# An antibody Fv against yeast DNA damage-inducible protein 1

The target, from Saccharomyces cerevisiae: MRGSHHHHHHGSDLTISNELTGEIYGPIEVSEDMALTDLIALLQADCGFDKTKHDLYYNMDILDSNRTQSLKELGLKTDDLLLIRGKISNSKLN

The starting heavy and light variable domains: VH: QVQLKESGPGLVAPSQSLSITCTVSGLSATYPRDNWVRQPPGKGLEWLGMISTFGEELYNSTLKSRLSISKDNSKSQIFLKMNSLQTIDDARYYCVRQVLGRNPSFYWGQGTLVTVSA VL: QAVVTQESALTTSPGETVTLTCRSSTGAIKPRHYVNWVQEKPDHLFTGLIGARDKRVPGVPARFSGSLIGDKAALTITGAQTEDEAIYFCALGLKDQRVFGGGTKLTVL

Structure prediction before any mutation:
């Protein structure tokens, strides 16, 4: 159906799996225009995320928690899955 | 399609251990969580535990001391070990693959009957 | 320990709409509880119907729908068929535990 300039939903749904606790959050409504840093704040408030102890994964890659790009710009789509995992020791990366 | 098949001992003597193997075939999910569930005869379902994609294990809190779940990704197998079986543990035991993400799903095996008797 | 409660039995007729409910002793069911629904038919045949809240498992008939209504989760069968006679279980994630409801036996007469 055509006739509106609103061509996408205000919110998108994400599923968040905390791999440390086994808790699954979602679908959780977020905005595609939300910056990654704002998503991280929501996850810290609602989903047991602690950016000092955890990393957030999308497609097996760690998302940079300080990024200001929107979820849309990062390629996240509705019904996508994010994983919360413990941080990998930086000493092993060197 | 994903198919799951449980293989277990059938009969276990009281106080002995149960070992069941779940073999998964077909297209694998990106981030599976593999669960063990049992159903005593004529009763409802009881979740036993799960193992995640990255090997994190969770257990039913009332049974945790008797349970161990592990996997071998190279063989597409998930294992359940349960110690100190008694007749109350008579049940059909199922492996259940949970798929998260865009098409969330639960795929059930046919289950294997375990009977505890002398 | 948390208890998940379902109607023990419901009766419907072919073509009717029936709603099965799932309630948690810990409080209102929210999206974070990742509710799923499974159907049990004779000879221990379990088929996942709803994988999370309102998301049907691929291949499941469109007459099955999941939702959250008030404090409960619901499975609605719109236009029930005789083959829908089965036992239906809900399950929730409550912290680090997954808890099944007691199951609802649906009779289609």
């Amino acid at each position: 159906m055509r006739g509106s300039h609103h061509h996408h939903h205000h919110g998108s749904d994400l599923t968040i799996s905390n791999e440390l606790t086994g808790e699954i959050y979602g679908p959780i409504e977020v905005s595609e225009d939300m910056a990654l840093t704002d998503l991280i704040a929501l996850l810290q408030a609602d989903c047991g995320f602690d950016k000092t102890k955890h990393d957030l994964y999308y497609n097996m890659d760690i998302l940079d928690s300080n990024r200001t790009q929107s979820l849309k710009e990062l390629g996240l789509k509705t019904d996508d899955l994010l994983l919360i995992r413990g941080k990998i020791s930086n000493s092993k990366l060197n | 399609q994903v198919q799951l098949k449980e293989s277990g001992p059938g009969l276990v003597a009281p106080s002995q251990s149960l070992s069941i193997t779940c073999t998964v075939s077909g297209l694998s999910a990106t981030y599976p969580r593999d669960n063990w569930v049992r159903q005593p005869p004529g009763k409802g379902l009881e979740w036993l535990g799960m193992i995640s994609t990255f090997g994190e294990e969770l257990y039913n809190s009332t049974l945790k001391s008797r349970l161990s779940i592990s996997k071998d990704n190279s063989k597409s197998q998930i294992f359940l070990k349960m110690n100190s079986l008694q007749t109350i543990d008579d049940a059909r035991y199922y492996c259940v693959r949970q798929v998260l993400g865009r098409n969330p799903s639960f795929y059930w095996g046919q289950g294997t009957l375990v009977t505890v008797s002398a | 320990q948390a208890v998940v409660t379902q109607e023990s039995a419901l009766t419907t007729s072919p073509g009717e709409t029936v709603t099965l409910t799932c309630r948690s002793s810990t409080g209102a069911i929210k999206p974070r509880h990742y509710v799923n629904w499974v159907q049990e038919k004779p000879d221990h045949l379990f088929t996942g119907l709803i994988g999370a809240r309102d998301k049907r498992v691929p291949g499941v008939p469109a007459r099955f729908s999941g939702s959250l209504i008030g404090d409960k989760a619901a499975l609605t069968i719109t236009g029930a068929q005789t083959e829908d006679e089965a036992i239906y279980f809900c399950a929730l994630g409550l912290k680090d535990q997954r808890v099944f409801g007691g199951g609802t036996k649906l009779t289609v007469l």

The site centres on the target's strands from D13 to I28 and the loops around them. It offers a nonpolar patch (I24, M60, L81, L83), stretches of exposed backbone, and acidic side chains including D13, E19, D79 and D80. Numbering is sequential along each chain. Antibody residues are marked heavy or light, and unmarked residues are the target's.

Nothing here is assayed: all structures and effects on binding are model predictions. Each trial is compared with the parent sequence, the best design up to that point.

## Heavy Y31->D and heavy R102->I

Consider heavy Y31->D with heavy R102->I, which is predicted to worsen binding. In CDR-H1, tyrosine covers M60, L81 and L83, whereas aspartate only grazes them. In CDR-H3, isoleucine still touches D79 but loses the backbone hydrogen bond to it and arginine's salt bridge to D80. Either loss could matter.

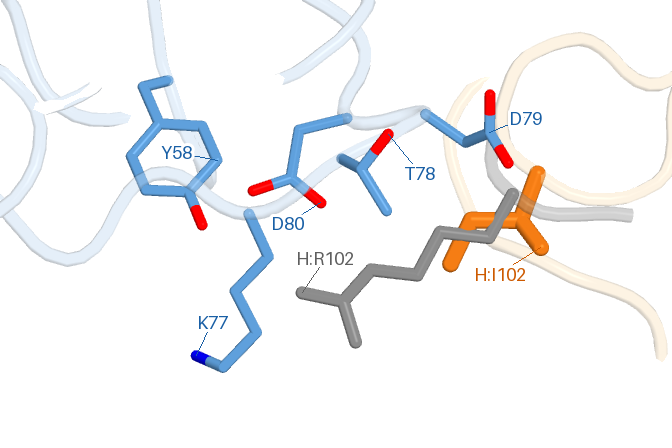
Heavy R102->I near K77, D79 and D80, with the old side chain gray, the new one orange and target residues blue. Each close-up shows one of several predicted models, with close polar atoms joined by dashes; the discussion ignores those that don't recur across predictions.

## Heavy F54->W and heavy L100->H

Heavy F54->W with heavy L100->H is predicted to bind far more loosely. The parent's phenylalanine, in CDR-H2, rests against E19, M60, L83 and R85, and its leucine, in CDR-H3, against I24 and L81. The variant cannot be placed reliably, so extra bulk and added polarity are only possible causes.

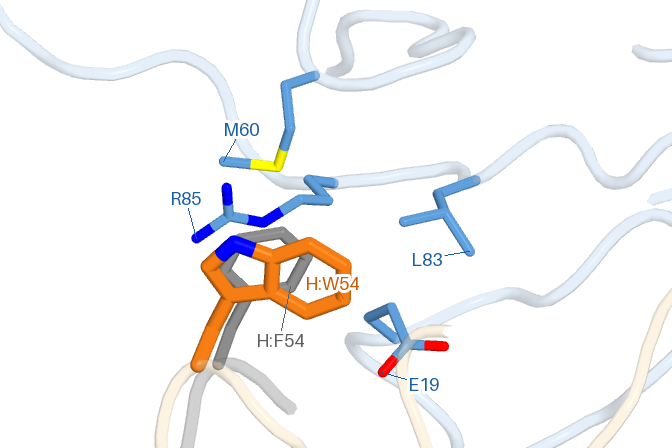
Heavy F54->W beside E19, M60, L83 and R85.

## Heavy R33->A and light K95->P

With heavy R33->A and light K95->P, computed affinity is much lower, and no dependable complex emerges. The arginine hydrogen-bonds to S17 and the G22 backbone and pairs with E19, none of which a methyl group can do. The lysine, in CDR-L3, merely brushes E23, making alanine the likelier cause.

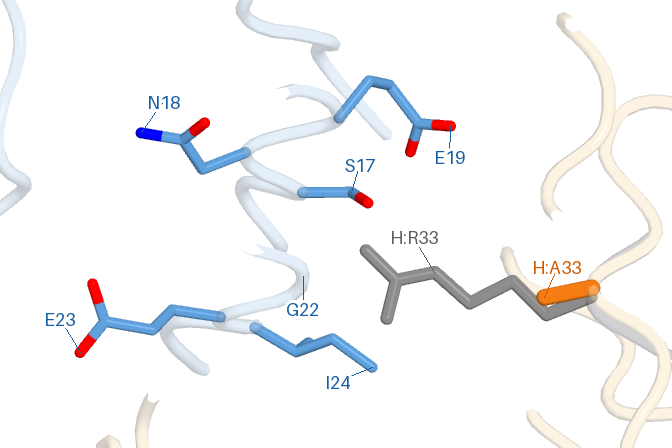
Heavy R33->A, laid onto the parent's pose, near S17, E19, G22 and I24.

## Heavy Y31->N and light K55->F

With heavy Y31->N and light K55->F applied, predicted binding is maintained. Asparagine keeps only L81 of tyrosine's partners, and phenylalanine, in CDR-L2, gives up the salt bridge to D79. A new bridge from heavy E56 to R85 may compensate.

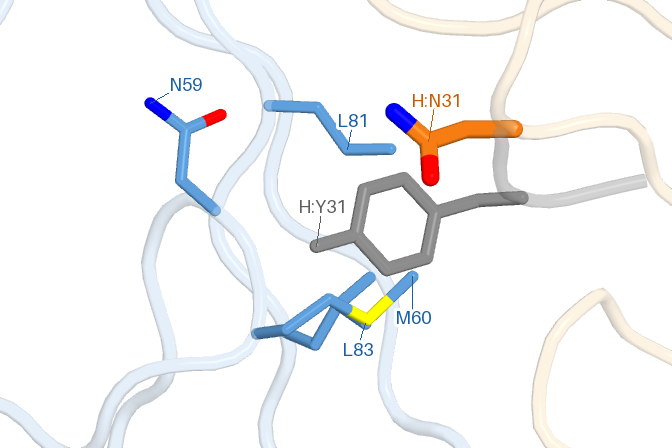
Heavy Y31->N beside M60, L81 and L83.

## Light Y34->W and light D96->G

Light Y34->W with light D96->G yields a binder modelled as equivalent to the parent. The larger ring in CDR-L1 retains T15 and I24 and reaches G26, so there seems to be room here. Glycine replaces faint contacts to T21 and E23 with a backbone hydrogen bond to E23.

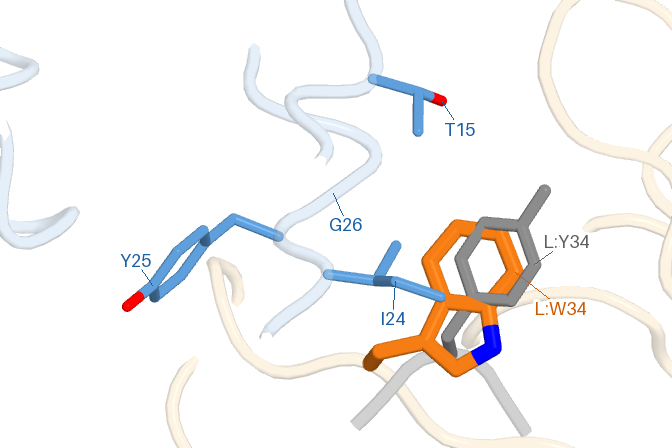
Light Y34->W against T15, I24 and G26.

## Light R32->K and light K95->P

Consider light R32->K with light K95->P, which is expected to leave binding about the same. Lysine lies against Y25 as arginine does, a conservative exchange of long cationic side chains. Proline settles more closely against E23, without net benefit in this pairing.

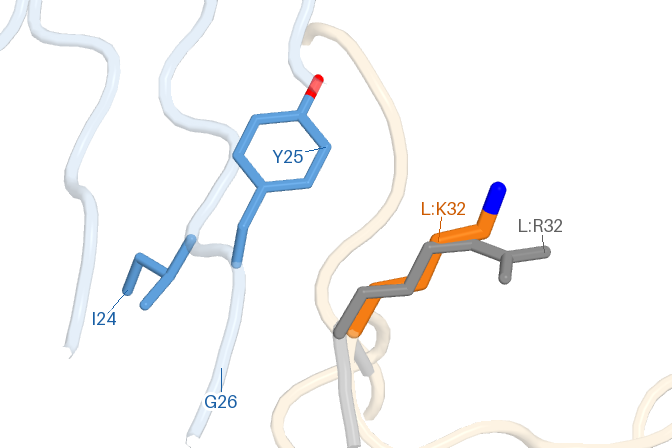
Light R32->K beside Y25 and G26.

## Heavy L100->I and light R53->K

Heavy L100->I with light R53->K is predicted to be indistinguishable from the parent. Isoleucine stays nonpolar, keeping L81 while losing I24. Lysine, in CDR-L2, drops the salt bridge to D13 and only skims P27, which suggests that this ion pair contributes little.

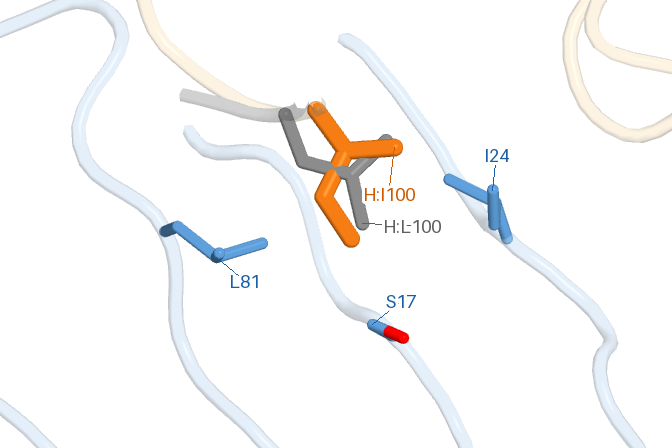
Heavy L100->I near I24 and L81.

## Light R53->N and light D96->S

For light R53->N with light D96->S, computed affinity again appears unchanged. Asparagine leaves D13 and P27, and light K55 loses its bridge to D79. Serine hydrogen-bonds to the T21 backbone, perhaps offsetting these losses.

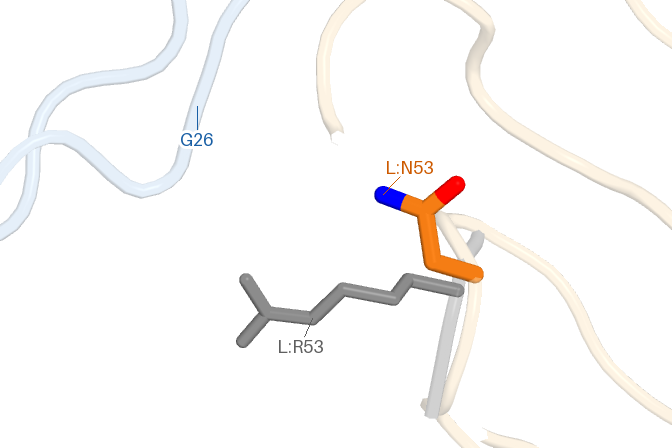
Light R53->N near G26, with the parent laid onto the new pose.

## Heavy P32->Y and light K95->P

With heavy P32->Y and light K95->P applied, predicted binding is enhanced. The light-chain proline again meets E23, while neither residue at heavy 32 touches the target steadily. Next door, heavy Y31 leaves M60 and hydrogen-bonds to E19, and heavy E56 pairs with R85. Reshaping of CDR-H1 is plausible, though neither change is tested alone. Both enter the parent sequence.

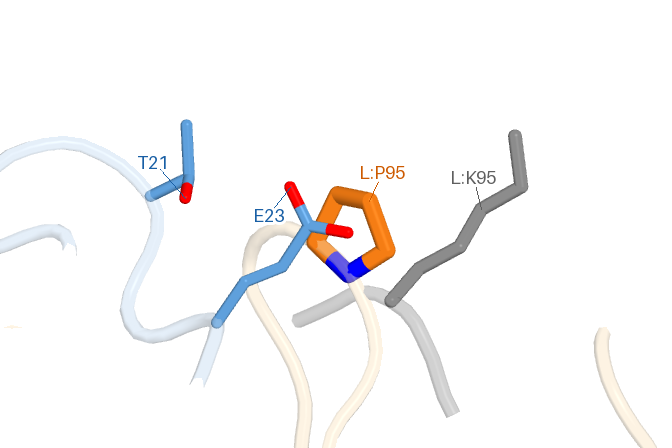
Light K95->P near T21 and E23.

## Heavy R33->H and light D96->I

Heavy R33->H with light D96->I yields a tighter predicted binder. Histidine reduces arginine's broad network to a hydrogen bond with E19. Isoleucine keeps the backbone bond to T21 that aspartate makes in this parent, while removing a negative charge near an acidic surface. The contacts alone do not explain the gain. Both changes are carried forward.

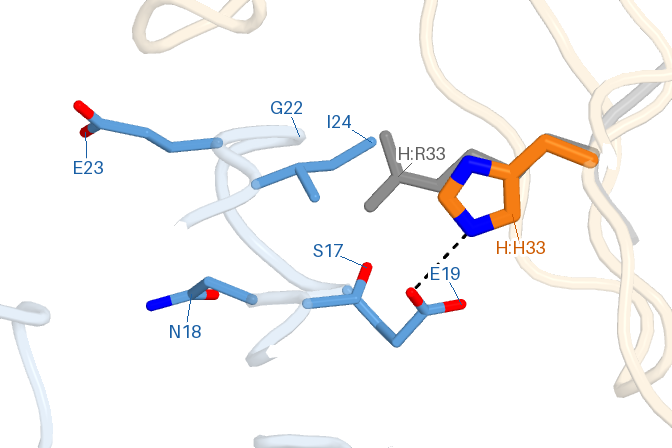
Heavy R33->H near S17, E19, G22 and I24.

## Heavy Q98->L and light P95->K

Consider heavy Q98->L with light P95->K, which is predicted to weaken binding. Both residues at heavy 98 make only marginal contact with I24. Restoring lysine loosens the fit against E23, and the heavy H33 bond to E19 and heavy E56 bridge to R85 disappear. This fits a useful role for proline without isolating it.

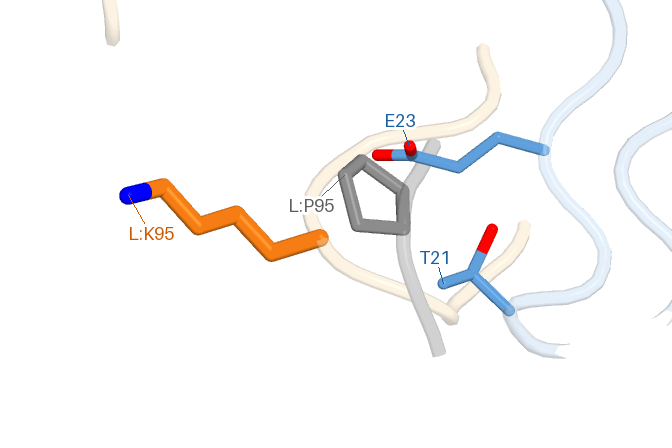
Light P95->K near T21 and E23.

## Heavy F54->E and heavy R102->W

Heavy F54->E with heavy R102->W is modelled as looser than the parent. Of phenylalanine's partners, Y57, M60, L83 and R85, glutamate retains only M60. Tryptophan preserves arginine's contacts with D79, including the backbone bond. Putting a carboxylate on a largely nonpolar patch is the more evident liability.

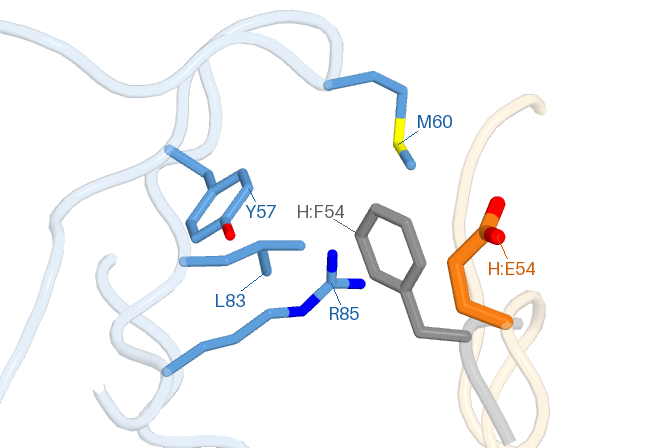
Heavy F54->E beside Y57, M60, L83 and R85.

## Heavy F106->E and light G93->N

With heavy F106->E and light G93->N, computed affinity is higher. Heavy 106 makes no lasting target contact in either form. In CDR-L3, asparagine keeps glycine's backbone bond to I24 and adds packing against it. Heavy H33 shifts from E19 to S17 and I24, while heavy S52 takes up E19. Closer enclosure of I24 may explain the gain, although an indirect effect of glutamate is possible. Both changes join the parent sequence.

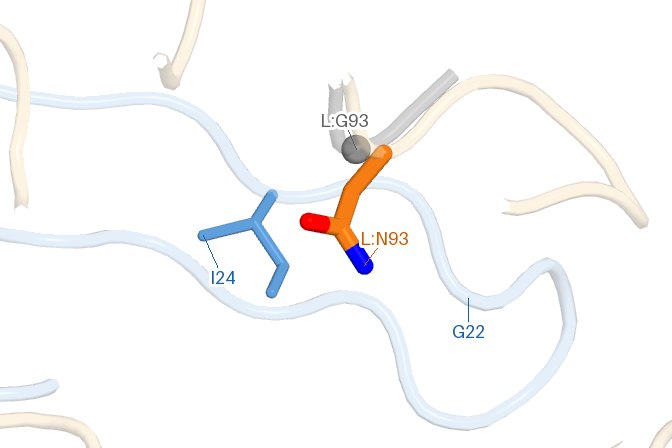
Light G93->N beside G22 and I24.

## Light Y34->E and light N93->Y

With light Y34->E and light N93->Y applied, predicted binding is reduced. Glutamate bonds to I24 through its backbone but abandons T15, Y25 and G26, which the ring covers. The new tyrosine touches E23 and I24 but lacks asparagine's backbone bond. Lost aromatic coverage is a plausible cost.

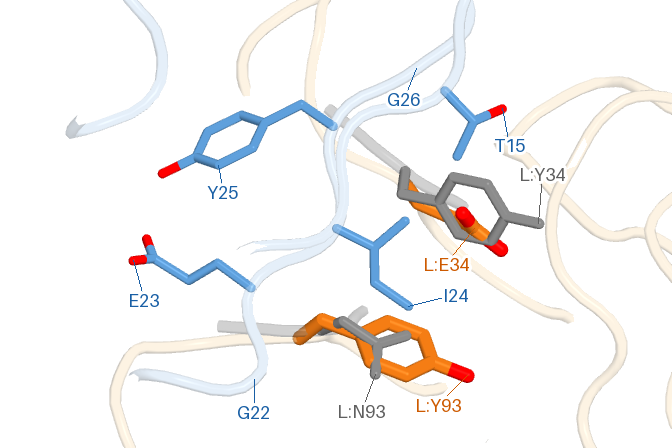
Light Y34->E and light N93->Y near T15, E23, I24, Y25 and G26.

## Light D54->E and light N93->H

Light D54->E with light N93->H yields predicted binding on a par with the parent. Glutamate loses only a glancing contact with P27. Histidine, like tyrosine before it, trades the I24 backbone bond for contact with E23. That bond therefore seems dispensable, pointing toward light Y34->E in the preceding trial.

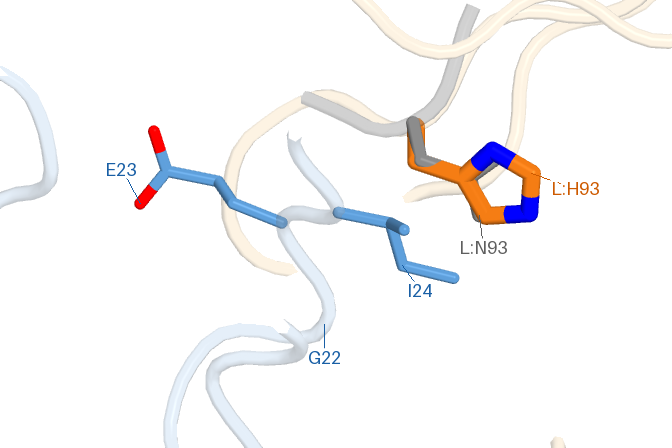
Light N93->H beside E23 and I24.

## Heavy L100->R and light Y34->E

Consider heavy L100->R with light Y34->E, which is predicted to worsen binding greatly. Arginine leaves I24 and L81 for a hydrogen bond to S17 and a salt bridge to E19. Glutamate keeps only I24, and the binder shifts on the target. New polar bonds apparently cannot repay the lost nonpolar packing.

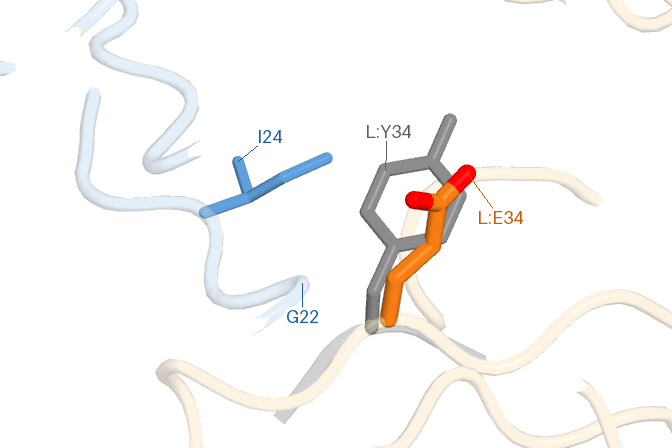
Light Y34->E near G22 and I24, with the parent laid onto the new pose.

## Heavy H33->K and light R53->L

Heavy H33->K with light R53->L is expected to bind far more weakly. Lysine keeps the S17 hydrogen bond but loses I24, leucine leaves P27, and heavy R102 loses its backbone bond to D79. Earlier parents tolerate replacements at light 53, so suspicion falls on lysine, which lacks the flat end group of histidine or arginine.

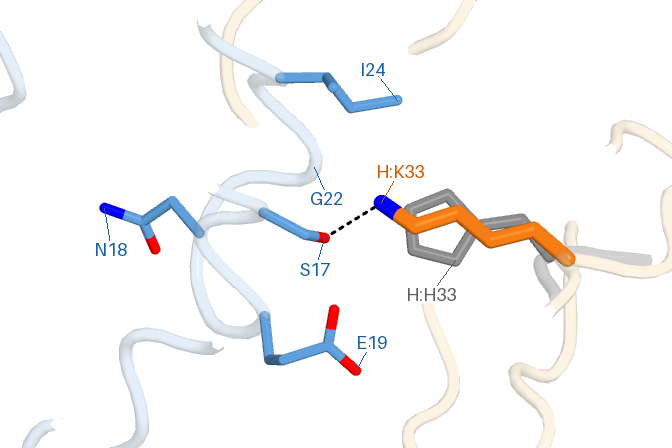
Heavy H33->K near S17, E19 and I24.

## Heavy L100->R and light R32->G

With heavy L100->R and light R32->G, computed affinity is far lower, and no trustworthy arrangement is found. In this parent, light R32 lies against Y25 and D46 and hydrogen-bonds to the G26 and D46 backbones. Glycine removes that side chain, while heavy 100 again brings charge to the I24 and L81 patch. Either could be disruptive.

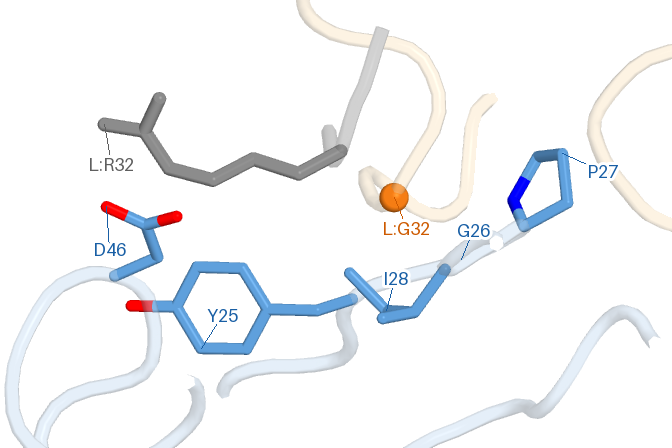
Light R32->G, laid onto the parent's pose, near Y25, G26 and D46.

## The resulting design

The best design carries heavy P32->Y, R33->H and F106->E, with light G93->N, K95->P and D96->I. It is predicted to bind far better than the start, through a confidently modelled interface.

Its sequence: VH: QVQLKESGPGLVAPSQSLSITCTVSGLSATYYHDNWVRQPPGKGLEWLGMISTFGEELYNSTLKSRLSISKDNSKSQIFLKMNSLQTIDDARYYCVRQVLGRNPSEYWGQGTLVTVSA VL: QAVVTQESALTTSPGETVTLTCRSSTGAIKPRHYVNWVQEKPDHLFTGLIGARDKRVPGVPARFSGSLIGDKAALTITGAQTEDEAIYFCALNLPIQRVFGGGTKLTVL

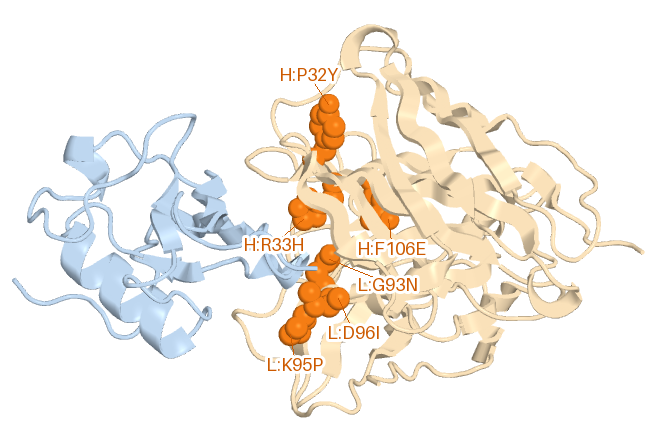
The final complex, with the target pale blue, the binder pale orange and side chains that differ from the start as orange spheres.

## What this target wants from a binder

The predictions favor nonpolar cover for the patch formed by I24, M60, L81 and L83: phenylalanine at heavy 54, leucine or isoleucine at heavy 100, and an aromatic ring at light 34 reaching from I24 toward T15 and G26. They also favor histidine at heavy 33, bonding to S17 or E19, and asparagine, proline and isoleucine at light 93, 95 and 96 along the T21 to I24 stretch. Heavy Y31, heavy R102 and a long basic residue at light 32 complete the modelled interface, while the CDR-L2 salt bridges appear more negotiable.

The changes to avoid are charge at heavy 54, heavy 100 or light 34, tryptophan at heavy 54, histidine at heavy 100, and alanine or lysine at heavy 33. Since every change is tested in a pair, these preferences remain inferences.